# Shaping a nanobody against a Maribacter protein

The target is an N-terminal domain-containing protein from Maribacter, and the sequence used here may be a single domain of it. The binding site spans helices, strands and connecting loops, mixing charged, polar and hydrophobic surfaces.

Target sequence: METAERKESIQEKRERLKDLSSRAKAIREELLKKCKTPQEVAELEAMSINDLIVKYIYQDEKNQIFNTFKGWIKNGFSVRKGEKAFLLWGRKKQTVEDAKGEEKTEELEFFPVTYVFSNLQVKAFSNGQN

Starting nanobody: QVQLVETGGGLVQTGGSLRLSCKASGRTKSINIMGWFRQAPGKERDFVAKIIVVLGGTTYADSVKGRFTISRDNASNMVYLLMNNLKPEDTAVYYCAARSSGLGMDDPPERYAYWGQGTQVTVSS

Computed backbone of the complex, before any changes:
């Protein structure tokens, strides 16, 4: 399957994610300086690195909700053919506290890459409504 | 600041039904995801269901699929959890929760910034 249709290796994707992570953390640091209430601080500190990347780098006026291919299916939507994914960190199977992959303190290492799609890249298949 | 208030808890017999309600007030325009968690005594808070505000897409824990339905009234900022065919193991304090991030995966409790006070649901044998 030629999807990835590009020659970007997993290691190159991880490097892009490390850069995105660094940028997202820097944005959080600047926003924390502007907080006026404990609630504002708590909200920012509750955000994962993936949350920060989505909210401050990927989201825009139209791309507002991001989910994996399987996550969209569970919500009653399918990803349209030919859409290109956004990168995020996947779940690390326990084992590692070695900051190898986005350990919150180090943010380097064995976290796998996962792929998400925005609400603009999906269509309803209209039989899972509630 | 967002406030969430749950109502609708109570005592019900096995096989019965309840509908929980959660009213969101305050700066609700930034809320992208709302959901329900539950906590039984001595246990951690467990995910129950969530709804993506803009699209209406829903996700359920496996243990409640087919029995529980989450829905939202866009006009009133109300989120509901209709619980059918209740079992004793559904007994817990149920919490409404909300988050402003648009990330629809990886929903542990610590990713939710806003929480209600909780409402007790007790399912008797």
């Amino acid at each position: 399957m030629e999807t990835a249709e590009r020659k970007e290796s997993i290691q190159e994707k991880r490097e892009r994610l490390k850069d995105l992570s660094s940028r997202a953390k820097a944005i959080r640091e600047e926003l924390l300086k502007k907080c006026k209430t404990p609630q504002e601080v708590a909200e920012l500190e509750a955000m994962s690195i993936n949350d920060l990347i989505v909210k401050y780098i990927y989201q825009d006026e139209k791309n507002q909700i991001f989910n994996t291919f399987k996550g969209w299916i569970k919500n009653g939507f399918s990803v349209r053919k030919g859409e290109k994914a956004f990168l995020l960190w996947g779940r690390k199977k326990q084992t590692v506290e070695d900051a190898k992959g986005e350990e919150k303190t180090e943010e380097l290492e064995f976290f796998p890459v996962t792929y998400v799609f925005s609400n603009l890249q999906v269509k309803a298949f209209s039989n899972g409504q509630n | 600041q967002v406030q969430l208030v749950e109502t609708g808890g109570g005592l019900v017999q096995t096989g019965g039904s309840l509908r929980l309600s959660c009213k969101a007030s305050g700066r609700t325009k930034s809320i992208n995801i709302m959901g329900w968690f539950r906590q039984a005594p001595g246990k951690e808070r467990d995910f129950v269901a969530k709804i993506i505000v803009v699209l209406g897409g829903t996700t359920y824990a496996d243990s409640v699929k087919g029995r529980f339905t989450i829905s939202r009234d866009n006009a009133s900022n109300m989120v509901y959890l209709l619980m059918n065919n209740l079992k004793p193991e559904d007994t817990a304090v149920y919490y409404c929760a909300a988050r402003s991030s648009g990330l629809g995966m990886d929903d542990p409790p610590e990713r939710y910034a806003y929480w209600g006070q909780g409402t007790q649901v007790t399912v008797s044998s």

All structures and binding outcomes here are computed rather than measured. Residues are numbered sequentially along each chain, without an antibody numbering scheme. Each variant is compared with the incumbent, the best design so far.

## Across CDR2 and CDR3

What does T58S do in CDR2? It is predicted to leave binding about the same, and is not kept. The binder's Thr58 only grazes target Lys74, Asn75 and Asn130, and serine still brushes the first two, so the methyl group seems to matter little.

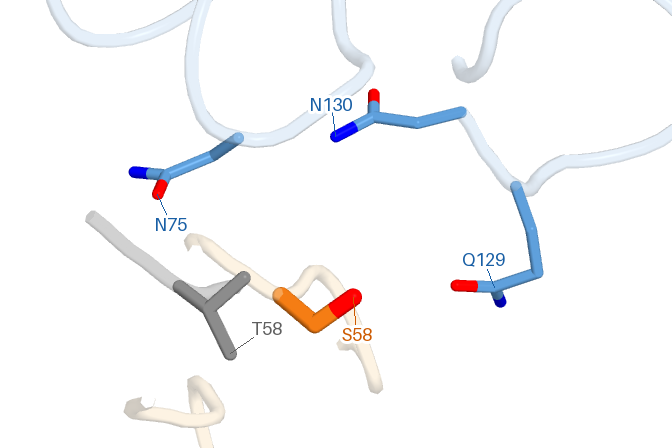
T58S, with the old side chain gray, the new one orange, and target Asn75, Gln129 and Asn130 blue. Here and below, any dashes link polar atoms that lie close in one sampled model; the discussion ignores those that don't recur across predictions.

What about changing both loops with I52N/G102F? This variant is expected to be a far weaker binder, and cannot be placed reliably. In the incumbent, Ile52 rests against target Ile65, while Gly102 forms a backbone hydrogen bond with target Phe66. Lost hydrophobic contact or crowding by the new ring could each be responsible.

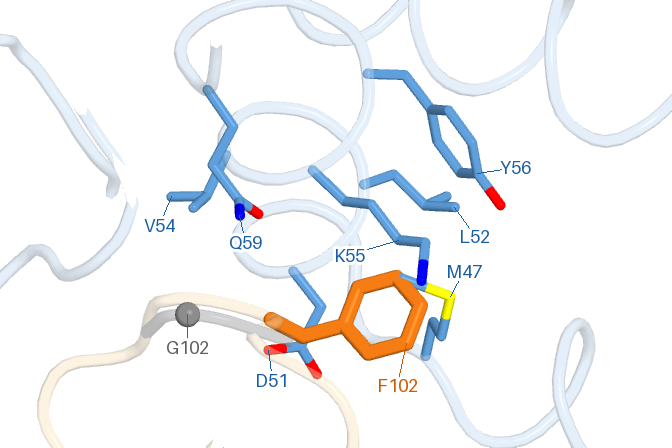
G102F laid onto the earlier pose, near target Asp51, Val54, Lys55 and Gln59.

Does removing a hydroxyl from CDR3 with Y112F matter? The modelled interaction gets stronger, and this variant becomes the incumbent. Neither ring touches the target consistently, so the contacts do not explain the gain.

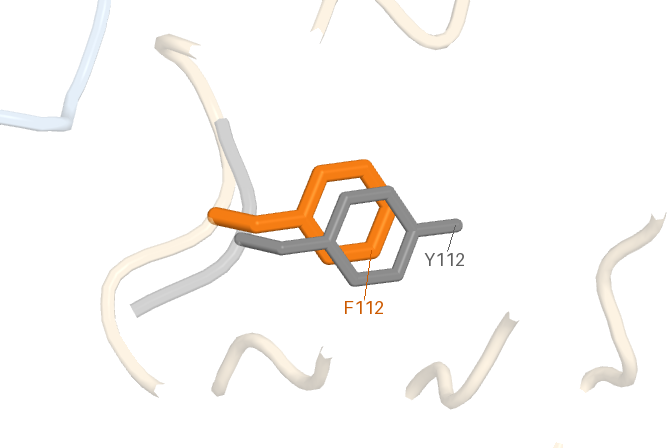
Y112F, with no target residue close enough to draw.

How does M105S fare in the same loop? It is predicted to weaken binding. The incumbent's Met105 lies against target Thr68 and Thr114, whereas serine only skims target Asn67. A short polar side chain probably cannot cover the surface that flexible methionine reaches.

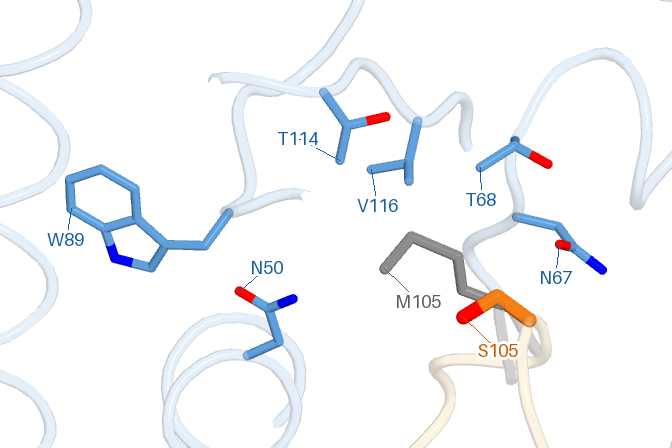
M105S among target Asn67, Thr68, Thr114 and Val116.

What if S100E/D106S moves a negative charge along CDR3? The predicted effect is negative. Binder position 100 trades hydrogen bonds to target Glu43 and Lys55 for a salt bridge to Lys55, and position 106 loses a glancing contact with target Arg91. Nearby CDR3 contacts also disappear, although CDR2 gains packing. Repulsion from Glu43 is plausible, but neither mutation is tested alone.

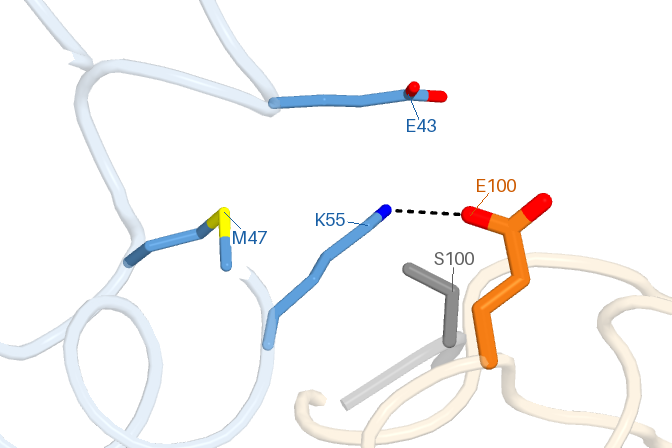
S100E beside target Glu43, Met47 and Lys55.

## CDR2 and the aromatic patch

What happens when G57Y adds a ring? Predicted binding hardly changes, so glycine stays. Where the binder's Gly57 grazes target Asn75 and Phe77, tyrosine packs against Phe77 and Asn130. The binder's Met105 also gains contacts, but its Thr59 loses a hydrogen bond to target Asn75, so gains and losses may cancel.

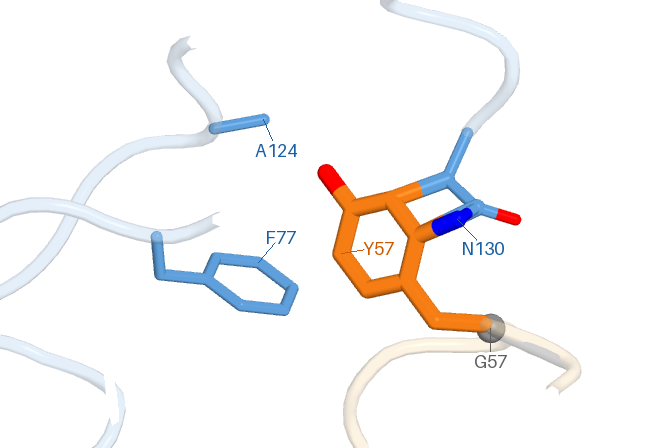
G57Y near target Phe77, Ala124 and Asn130, with the old binder laid onto the new pose.

And a ring nearby, with L55F? It is predicted to be tolerated without benefit, and the incumbent stands. The binder's Leu55 already nestles against target Trp72, Phe77 and Asn119. Phenylalanine keeps these partners and adds target Ile65, but leucine apparently covers enough of the patch.

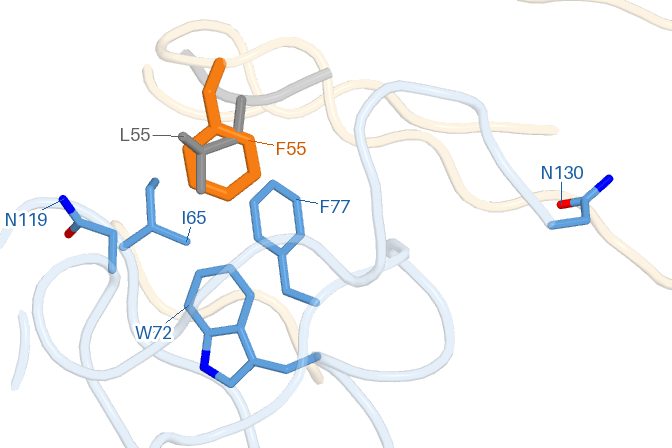
L55F with target Ile65, Trp72, Phe77 and Asn119.

## CDR3 along the charged surface

What follows when R99S removes a positive charge? The predicted effect is neutral, and the mutation is set aside. The binder's Arg99 forms a salt bridge with target Asp51 in the starting model but scarcely reaches it in the incumbent. Serine, with no stable contact, may therefore give up little.

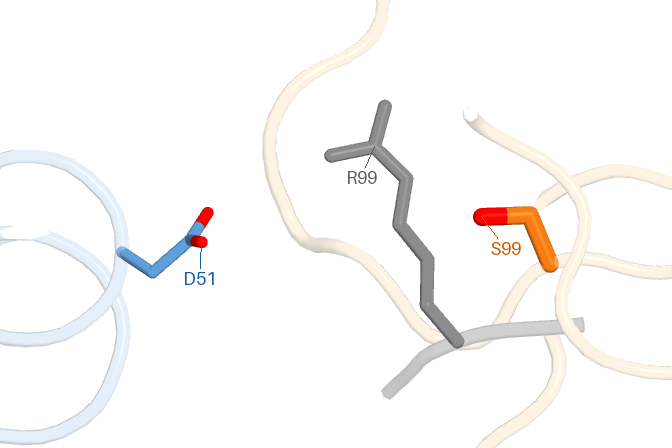
R99S near target Asp51.

How does the hydrophobic substitution S100I fare next door? It is predicted to be damaging. The incumbent's Ser100 hydrogen-bonds to target Glu43 and Lys55, which an isoleucine side chain cannot do. That may matter in this pose, though the variant yields no trustworthy structure to check against.

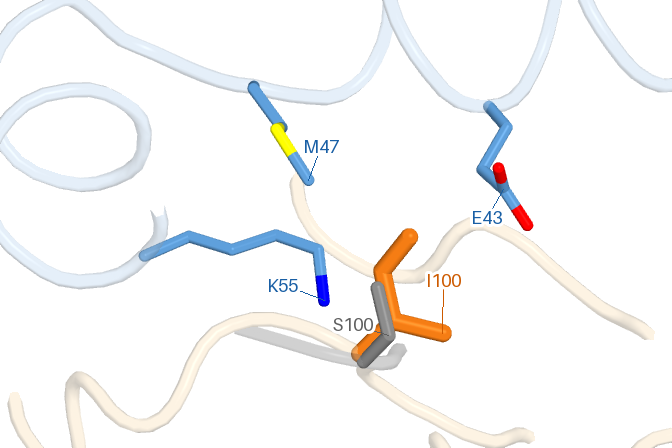
S100I near target Glu43, Met47 and Lys55.

What does S101R do one position along? It is predicted to strengthen binding and joins Y112F in the incumbent. Serine hydrogen-bonds to target Asp51, whereas arginine forms a salt bridge with it and leans on target Met47. Charge pairing probably helps, but the pose also shifts. Among other changes, the binder's Lys50 replaces its Thr59 in bonding to target Asn75, and its Val54 gains packing against target Asn119.

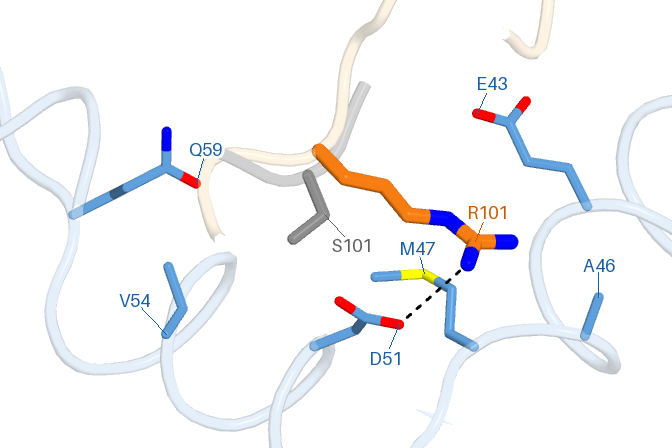
S101R with target Glu43, Met47, Asp51 and Gln59.

## CDR2 around target Ile65 and Asn75

What comes of trimming side chains with V54G/T58S? The modelled interaction holds steady, and neither mutation is kept. Glycine gives up valine's contacts with target Gln64 and Asn119, while binder position 58 has no lasting contact either way. A salt bridge gained between binder Arg111 and target Asp51 may help compensate.

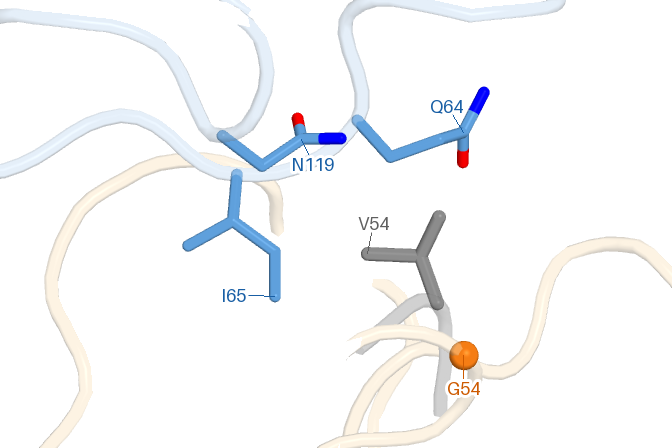
V54G beside target Gln64, Ile65 and Asn119.

What if K50L swaps a charged side chain for a hydrophobic one? The modelled interaction gets much weaker, with no dependable pose. Leucine cannot reproduce the hydrogen bond from binder Lys50 to target Asn75, suggesting that this link matters in the shifted pose. An effect on the nanobody's own structure is also possible.

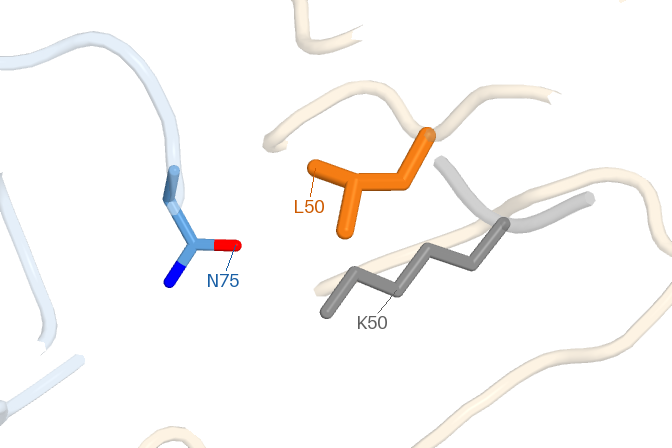
K50L near target Asn75.

How does a more polar ring, L55Y, compare with leucine? Expected binding is much the same, so leucine remains. Tyrosine keeps target Phe77 and Asn119 but loses Trp72. The binder's Lys50 also loses its hydrogen bond while its Arg101 gains a salt bridge to target Glu43, so that hydrogen bond alone may not explain K50L.

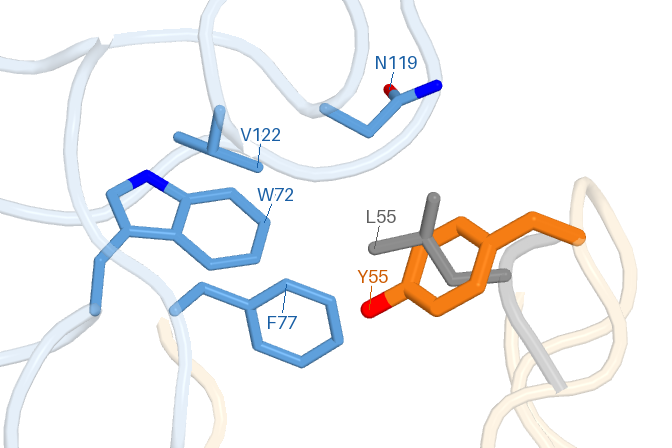
L55Y with target Trp72, Phe77, Asn119 and Val122.

What about adding bulk and charge with I52Y/A113K? The pair is predicted to be severely damaging, leaving the pose uncertain. The incumbent's Ile52 touches target Ile65, while its Ala113, in CDR3, has no regular partner. Both variants that replace Ile52 fare badly, hinting at a need for isoleucine, but each carries a second mutation.

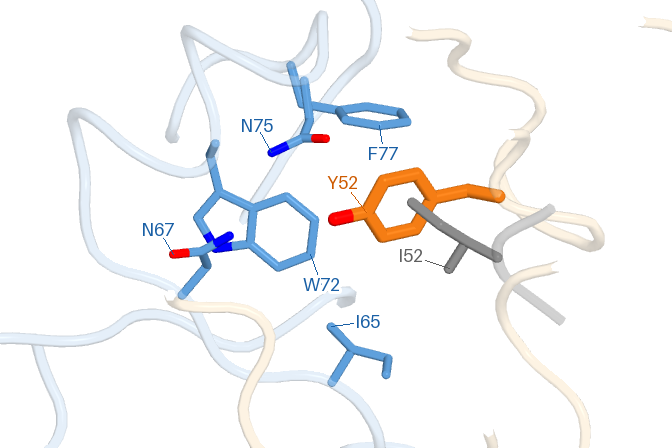
I52Y among target Ile65, Asn67, Trp72, Asn75 and Phe77.

## The CDR3 backbone pairing and its flanks

What does G102S do where the two backbones meet? This variant is expected to be a stronger binder and becomes the incumbent. Serine preserves the backbone hydrogen bond to target Phe66 and adds a hydrogen bond to target Gln59, though binder Arg101 leaves target Met47. A small polar group seems to suit a space that the earlier phenylalanine may have overfilled.

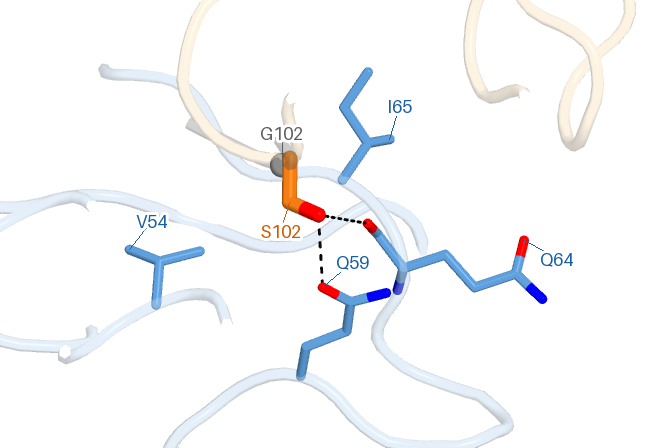
G102S beside target Val54, Gln59, Gln64 and Ile65.

And what of S100V/R111A, both in CDR3? The predicted effect is positive, and both are kept. Neither position holds a steady target contact before or after, so the contacts offer no explanation and neither mutation can take sole credit. The binder's Ser100 has already lost the hydrogen bonds it had when S100I was tried, which may make it easier to replace.

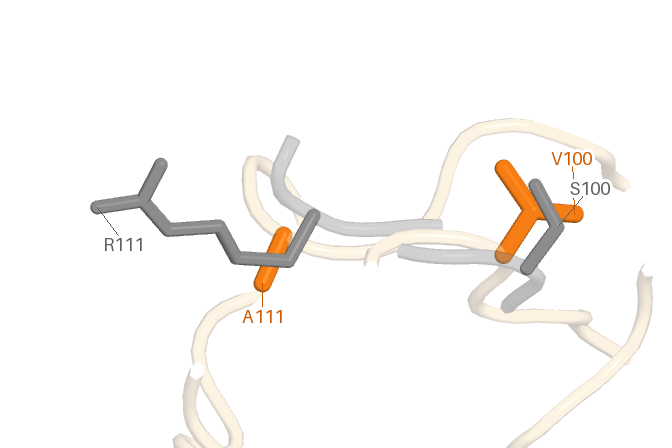
S100V/R111A, with no target residue close enough to draw.

## The whole interface

The best design carries S100V/S101R/G102S/R111A/Y112F. It is expected to be a far stronger binder than the start, and its interface is modelled with confidence.

Its sequence: QVQLVETGGGLVQTGGSLRLSCKASGRTKSINIMGWFRQAPGKERDFVAKIIVVLGGTTYADSVKGRFTISRDNASNMVYLLMNNLKPEDTAVYYCAARVRSLGMDDPPEAFAYWGQGTQVTVSS

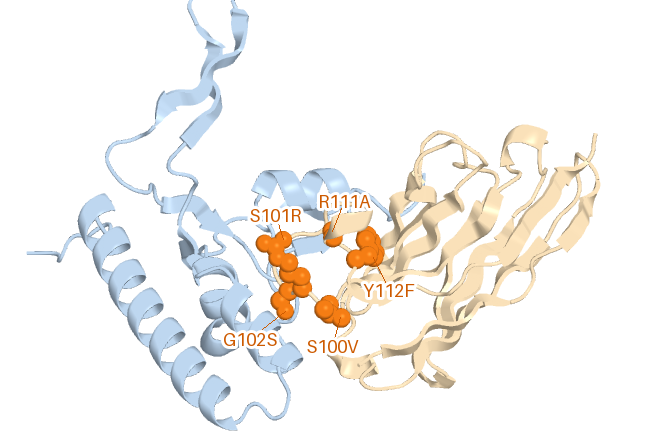
The final complex, with the target pale blue, the binder pale orange and the mutated side chains as orange spheres.

What, then, does this target want? In CDR3, the predictions favor arginine at 101 facing target Asp51, and a small hydrogen-bonding residue at 102 reaching target Gln59. The binder's Ser102 and Gly104 pair with the backbone of target Phe66. Hydrophobic side chains accompany them: binder Leu103 meets target Val54, Phe66 and Leu88, while binder Met105 reaches target Ile65 and Trp72. Phenylalanine at 112 and the Val100/Ala111 pair are also favored in the binder, without steady target contacts.

In CDR2, the predictions favor lysine at 50 near target Asn75, and leucine at 55 against target Trp72 and Phe77, where larger rings bring no clear gain. CDR1 adds packing on target Ile65. The models argue against leucine at binder position 50, serine at 105, and replacing Ser100 while it still bonds to the target. Less certainly, they also discourage replacing the binder's Ile52 or putting a bulky ring at 102.